Designing a minibinder for a Burkholderia acyl carrier protein

The binder covers a largely helical surface of an acyl carrier protein family member from an unclassified Burkholderia, where nonpolar side chains lie among acidic ones. All structures and binding effects here come from computation, with none measured.

Target sequence: MENGIAEKNAFVAKVIGILEHIMAHKELDIHIEPDTPLFDSRILDSVTFVEFITALEVELDVSVPDQKMSTQFFATPAHIGEHFGN

Starting binder: SLSKKEIIKIIKIILRILKRSVPRGDPELEMEIEELIKEFKEEEDSLSEEGINKFIQKIIDMIDKFKDEVDELYKEDLKKIAKYLKELQ

Structure prediction before any mutation:
């Protein structure tokens, strides 16, 4: 099992799982990949962004700082992994 | 069913998202968001369930007050957030 790369990939996979869970509750069967553009594809909007940030902080124990509480840091699951994953 | 602590966290996240998302050309709305953030910080440890619902209603009332005064691009986002907040009550 690889060190930092495997841990980052696991984090990104959890991010994708949260996003797919949110979409499934909206009855949308969407496949999400690490490079999926989350806002352009309407996966994230004003409400799902709230739901996602909440899940990110509760389930993954991530603390999102105020300066990163904006859409530009959440463009793709891989992007989220780079900014918030370890 | 969401716990009291989970609802408090959601309120904090909504306020921070509103603060970052509202266009800078609406200083009255920006001020109201900042005042709500400050008030919530001071009270969160002592809020009852009824106090939380009252605070949720303050955010909803603020959104209703300003939704027609903001750019059309943000109006729908504010409406969606207000609807989501109503569902938390």
């Amino acid at each position: 099992m690889e060190n930092g790369i495997a841990e980052k990939n696991a984090f990104v996979a959890k991010v994708i799982g949260i996003l797919e869970h949110i979409m499934a509750h909206k009855e949308l069967d969407i496949h999400i990949e690490p490079d999926t553009p989350l806002f352009d594809s309407r996966i994230l909007d004003s409400v799902t962004f709230v739901e996602f940030i909440t899940a990110l902080e509760v389930e993954l124990d991530v603390s999102v700082p105020d300066q990163k509480m904006s859409t530009q840091f959440f463009a793709t699951p891989a992007h989220i992994g780079e900014h918030f994953g370890n | 069913s969401l716990s009291k602590k989970e609802i408090i966290k959601i309120i904090k996240i909504i306020l921070r998202i509103l603060k970052r998302s509202v266009p800078r050309g609406d200083p009255e709305l920006e001020m109201e968001i900042e005042e709500l953030i400050k008030e919530f910080k001071e009270e969160e440890d002592s809020l009852s369930e009824e106090g939380i619902n009252k605070f949720i209603q303050k955010i909803i009332d603020m959104i209703d007050k300003f939704k027609d005064e903001v750019d059309e691009l943000y109006k729908e986002d504010l409406k969606k957030i207000a609807k989501y907040l109503k569902e938390l009550q």

The 89-residue binder meets the target through helices 1 and 4. Each mutant is compared with the parent sequence, the best design up to that point. Swaps are always in the binder.

1. What does Ile17→Phe + Arg20→Val do in helix 1? The modelled interface improves greatly. Phe17 keeps the target's Phe49 and Val50, trading Met69 for Ser46, while Val20 keeps Met69 and lets go of Gln67. The aromatic ring may cover this nonpolar patch more fully, although neither swap is tested alone. Both enter the parent sequence.

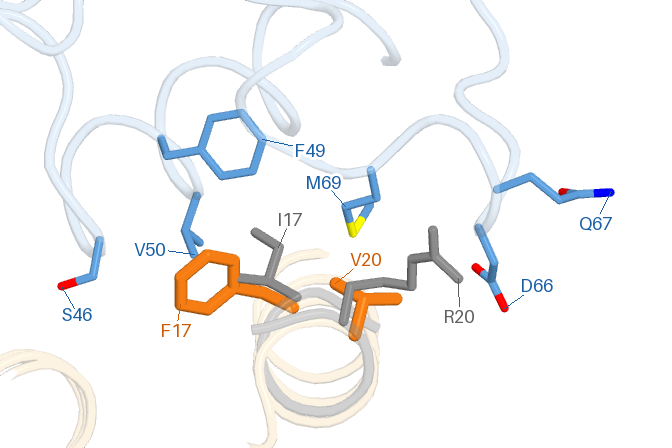
Ile17→Phe + Arg20→Val near the target's Ser46, Phe49, Val50 and Met69, with old side chains gray, new ones orange and target residues blue. Throughout, dashed lines are the polar contacts of just the one model drawn; the discussion ignores those that don't recur across predictions.

2. How does Ile13→Val + Asp77→Phe + Ile81→Val + Tyr84→Arg fare? It is predicted to be strongly deleterious. The parent rests Ile13 on the target's Val50 and Ile53, Asp77 and Ile81 on Ser46, and Tyr84 on Val47 and Glu51. The mutant cannot be placed reliably, so the cause stays open.

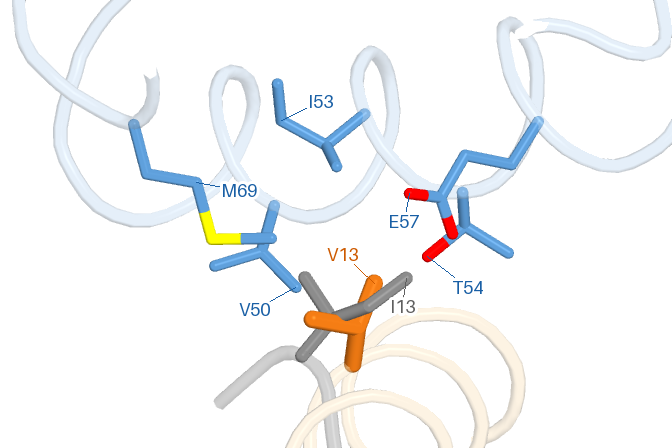
Ile13→Val beside the target's Val50, Ile53 and Thr54.

3. What follows from Ile13→Met + Phe17→Val + Lys80→Glu + Ile81→Leu? The modelled interface deteriorates sharply. Met13 and Val17 keep their partners and Leu81 adds the target's Val47, but salt bridges from position 80 to Asp45 and from Lys9 to Glu57 vanish. A smaller residue at 17 and added negative charge near an acidic surface could both contribute.

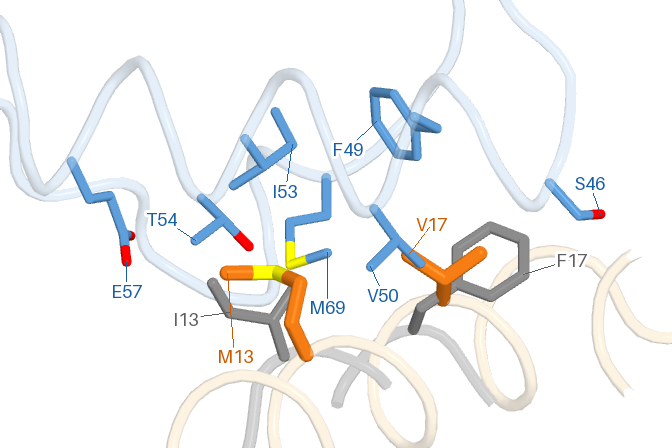
Ile13→Met + Phe17→Val with the target's Phe49, Val50 and Ile53.

4. Does Lys80→Arg matter? The swap is predicted to be neutral. Arginine still touches the target's Asp45 but lacks lysine's salt bridge, suggesting that this pairing in helix 4 contributes little. Lys80 stays.

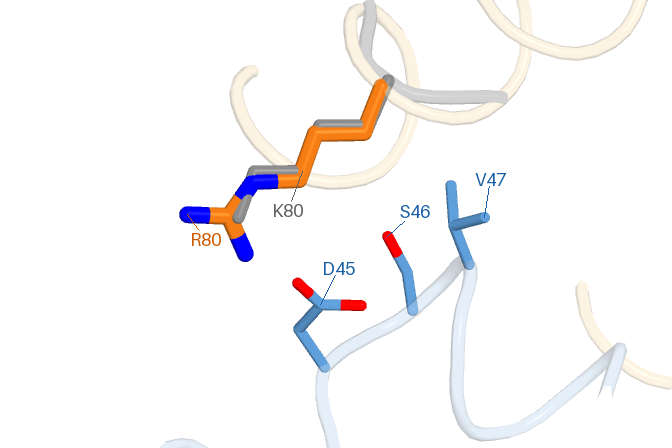
Lys80→Arg near the target's Asp45, Ser46 and Val47.

5. What about Ile13→Thr? The modelled interface improves markedly. Threonine preserves contact with the target's Val50 and Ile53 and adds a hydrogen bond to Thr54. Its methyl and hydroxyl groups seem to suit this boundary between nonpolar and polar surface. Elsewhere, the binder's Tyr84 gains a hydrogen bond to Glu51, while Lys9 loses its bridge to Glu57 and Val20 leaves Met69. Thr13 is carried forward.

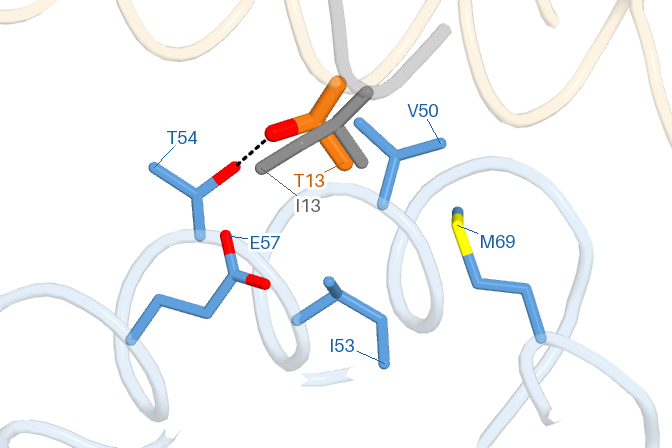
Ile13→Thr among the target's Val50, Ile53 and Thr54.

6. Where does Lys9→Arg + Arg16→Pro + Phe17→Asn + Ile81→Ala lead? The modelled interface deteriorates severely. In the parent, Arg16 forms salt bridges with the target's Glu57 and Asp66, hydrogen-bonds to the Val64 backbone and lies against Met69. Pro16 does none of this and probably distorts helix 1. The binder shifts, and Arg9 takes over those partners. Asn17 reaches the Met69 backbone but gives up Ser46 and Val50, Ala81 only grazes the target, and Thr13 loses its hydrogen bond.

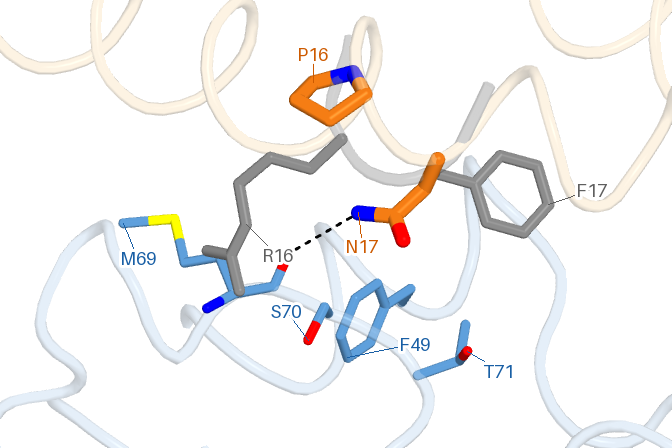
Phe17→Asn + Arg16→Pro near the target's Phe49 and Met69, with the old binder laid onto the new pose.

7. What is the effect of Arg16→Glu + Lys80→Arg? The pair is predicted to be highly deleterious, and no dependable binding arrangement emerges. Since Lys80→Arg was neutral in an earlier parent, suspicion falls on Glu16, whose negative charge should repel the target's Glu57 and Asp66.

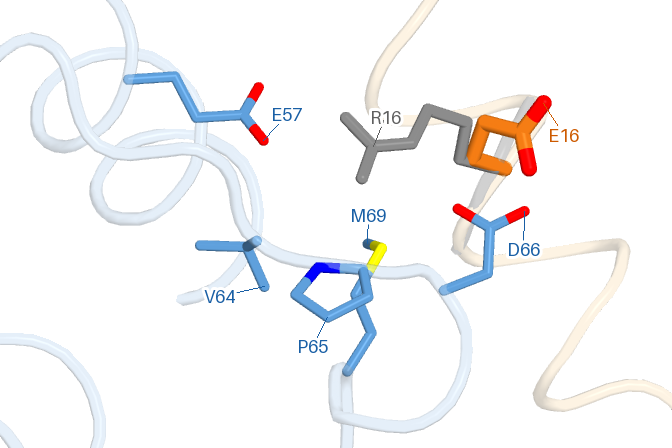
Arg16→Glu, overlaid on the parent's pose, beside the target's Glu57, Val64 and Asp66.

8. How does Ile81→Leu perform alone? The modelled interface is essentially unchanged. Leucine keeps the target's Ser46 and adds Val47, so either branched shape seems to fit this part of helix 4. The parent retains Ile81.

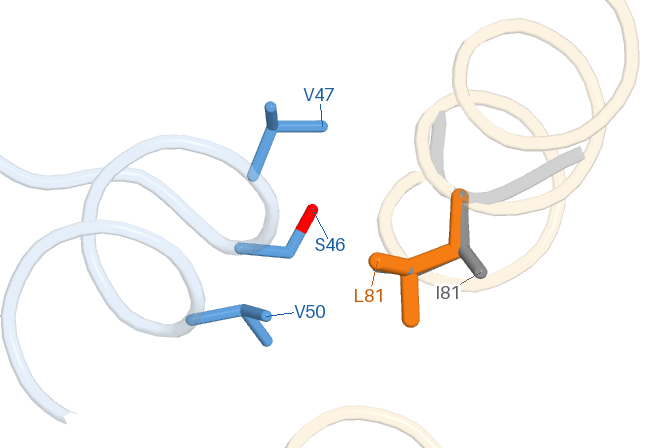
Ile81→Leu facing the target's Ser46, Val47 and Val50.

9. What comes of Ile8→Thr + Lys9→Arg + Ile10→Leu + Lys80→Ala? The combination is predicted to be beneficial. Ile10 only brushed the target's Val50 and Thr54, whereas Leu10 settles against Glu51 and Thr54, a plausible but unproven source of the gain. Position 8 stays out of contact, Arg9 rests on Val58 as lysine did, and Ala80 gives up the Asp45 salt bridge. All four swaps join the parent sequence.

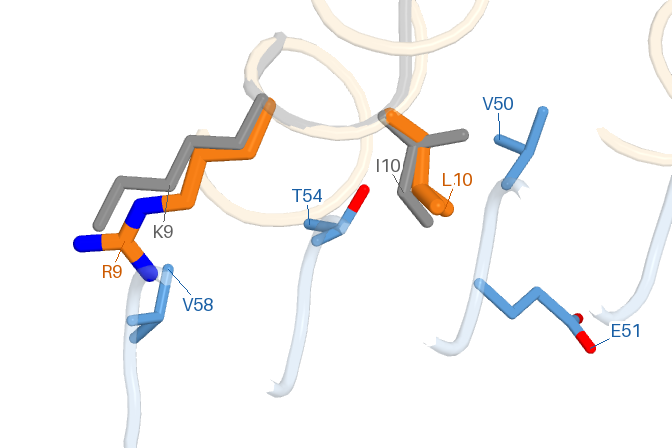
Ile10→Leu + Lys9→Arg with the target's Glu51, Thr54 and Val58.

10. What happens with Leu10→Phe + Ile14→Phe + Arg16→Asp + Val20→Asp? The modelled interface deteriorates drastically, leaving the binder's position uncertain. The rings may crowd the target's Val50, Glu51 and Thr54, where Leu10 and Ile14 fitted. The aspartates replace residues that both touched Asp66, so charge repulsion is another likely cost.

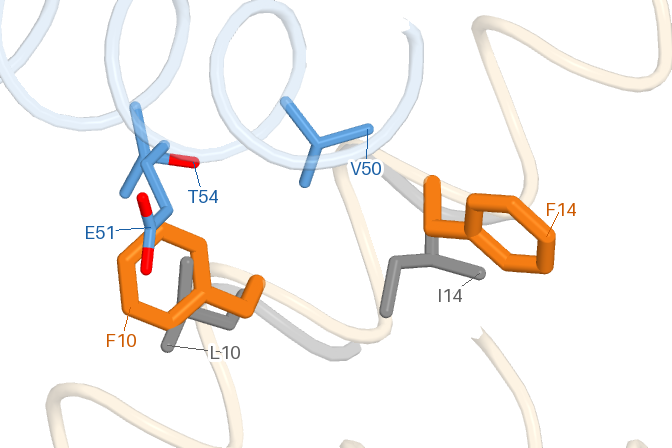
Leu10→Phe + Ile14→Phe, overlaid on the parent's pose, near the target's Val50, Glu51 and Thr54.

11. Does Glu42→Lys make a difference? It is predicted to be neutral. Neither side chain at this helix 2 position makes lasting contact with the target, which probably explains why reversing the charge does so little. Glu42 remains.

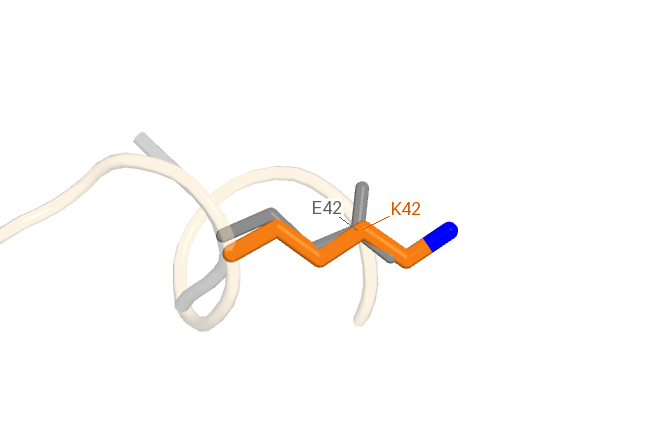
Glu42→Lys, with no target residue close enough to draw.

12. How does Leu10→Tyr + Phe17→Met + Val20→Phe + Ala80→Ser turn out? A large deterioration appears in the modelled interface. Every swapped position keeps the same target partners, so the contacts do not explain it. The mutant is dropped.

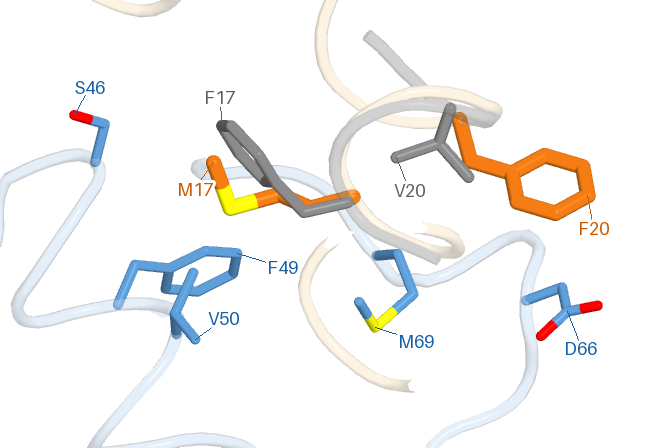
Phe17→Met + Val20→Phe near the target's Phe49, Val50 and Asp66.

13. And Leu10→Ile + Phe17→Tyr + Ser48→Asp + Tyr84→Ser? This mutant is predicted to be strongly deleterious. Ile10 again only skims the target, and Ser84 keeps Val47 but loses both packing and hydrogen bonding with Glu51. Tyr17 retains phenylalanine's partners, and the binder's loop position 48 stays clear of the interface. Weaker coverage of the target's Glu51 is one possible cause.

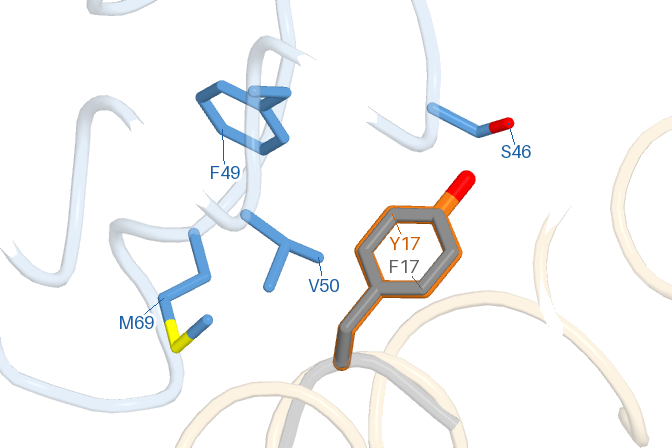
Phe17→Tyr against the target's Ser46, Phe49 and Val50.

14. What results from Arg9→Asp + Arg16→Ile + Asp77→Glu + Ile81→Pro? The modelled interface deteriorates heavily, and no trustworthy complex is predicted. Isoleucine cannot reproduce Arg16's polar bonds, Asp9 brings negative charge toward an acidic target, and Pro81 may disrupt helix 4. Their effects cannot be separated.

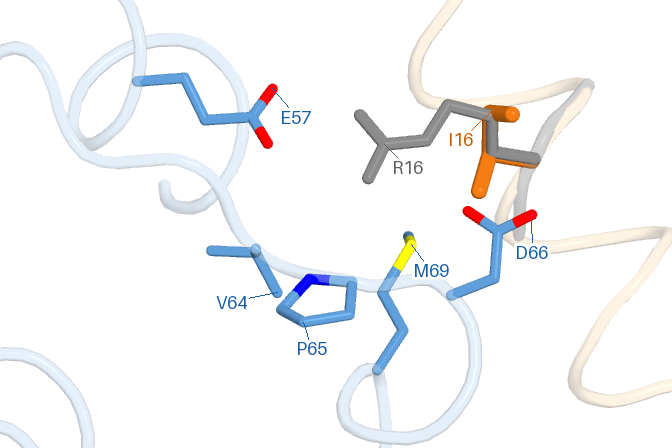
Arg16→Ile, overlaid on the parent's pose, near the target's Glu57, Val64 and Asp66.

15. What does Arg9→Phe + Asp77→Ser bring? The pair is predicted to be deleterious. Phe9 still lies on the target's Val58 and Leu10 gains Val50, but Ser77 hardly reaches Ser46. Looser contact there, or the loss of positive charge at 9, may be responsible.

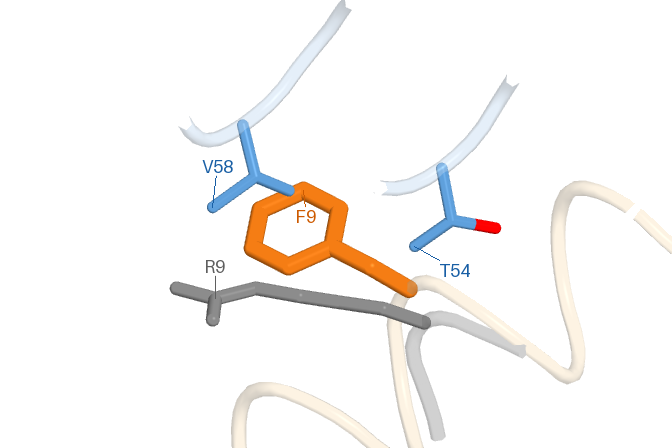
Arg9→Phe beside the target's Thr54 and Val58.

16. How does the design respond to Leu10→Met + Asp77→Met? The modelled interface deteriorates substantially. Met77 keeps the target's Ser46, but Met10 holds only Glu51, losing Thr54. The binder's Phe17 also leaves Ser46 and Val50, and Tyr84 loses its hydrogen bond to Glu51. Together, the swaps appear to unsettle both contacting helices.

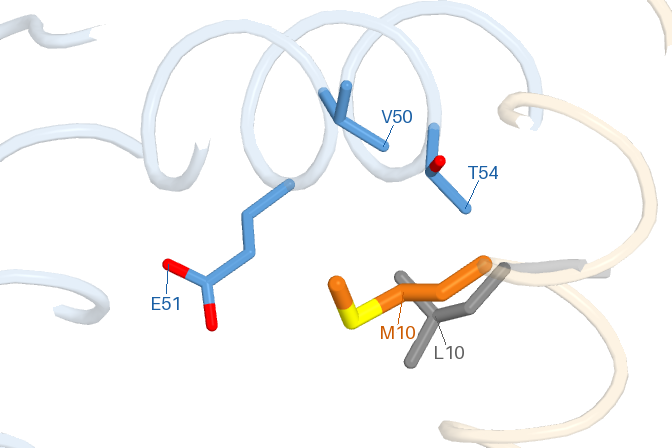
Leu10→Met near the target's Val50, Glu51 and Thr54.

17. What does Arg16→Val + Val20→Tyr + Ile81→Val + Tyr84→Ser do? It is predicted to be severely deleterious, with no reliable placement on the target. Val16 cannot pair with the target's Glu57 and Asp66, and Ser84 is probably too short for Glu51, though the other swaps may share the blame.

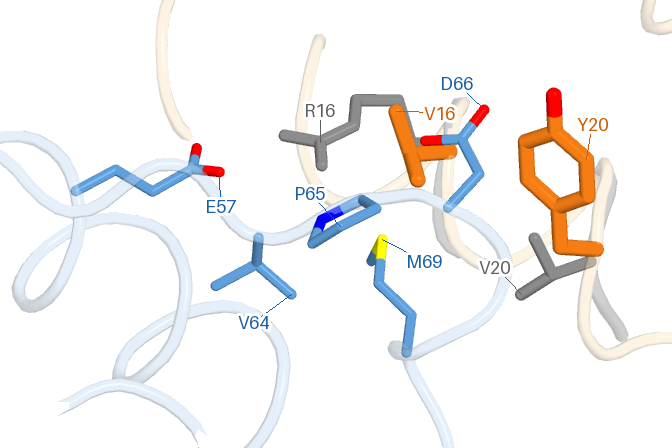
Arg16→Val + Val20→Tyr, overlaid on the parent's pose, near the target's Glu57, Asp66 and Met69.

The best design is mutant 9, with a confidently modelled interface greatly improved over the start. It carries Ile8→Thr + Lys9→Arg + Ile10→Leu + Ile13→Thr + Phe17→Ile's reverse, Ile17→Phe, together with Arg20→Val + Lys80→Ala.

Final binder: SLSKKEITRLIKTILRFLKVSVPRGDPELEMEIEELIKEFKEEEDSLSEEGINKFIQKIIDMIDKFKDEVDELYKEDLKAIAKYLKELQ

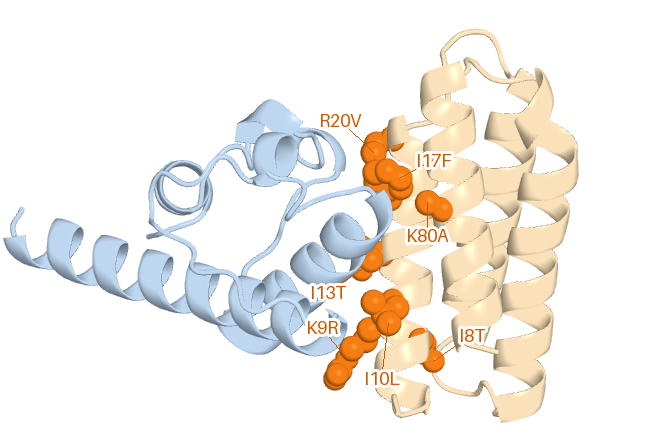
The final complex, with the target pale blue, the binder pale orange and side chains that differ from the start as orange spheres.

The predictions favor a helix that covers the target's nonpolar patch and meets its acidic edge with positive charge. Threonine at binder position 13 has the clearest support, touching Val50 and Ile53 while hydrogen-bonding to Thr54. The best design also places aromatic Phe17 over the target's Ser46, Phe49 and Val50, aliphatic Leu10 on Glu51 and Thr54, Ile14 on Val50, and Arg9 on Val58. The binder's Arg16 bridges Glu57 and Asp66, with Lys19 also pairing with Asp66. From helix 4, Tyr84 covers the target's Val47 and hydrogen-bonds to Glu51, while Asp77 touches Ser46.

Binder position 80 appears to need no salt bridge, and 81 accepts isoleucine or leucine. The predictions argue against replacing Arg16, Phe17 or Tyr84, putting acidic residues opposite the target's Glu57 and Asp66, or introducing proline into the contacting helices, although each of these warnings rests on mutants with several swaps.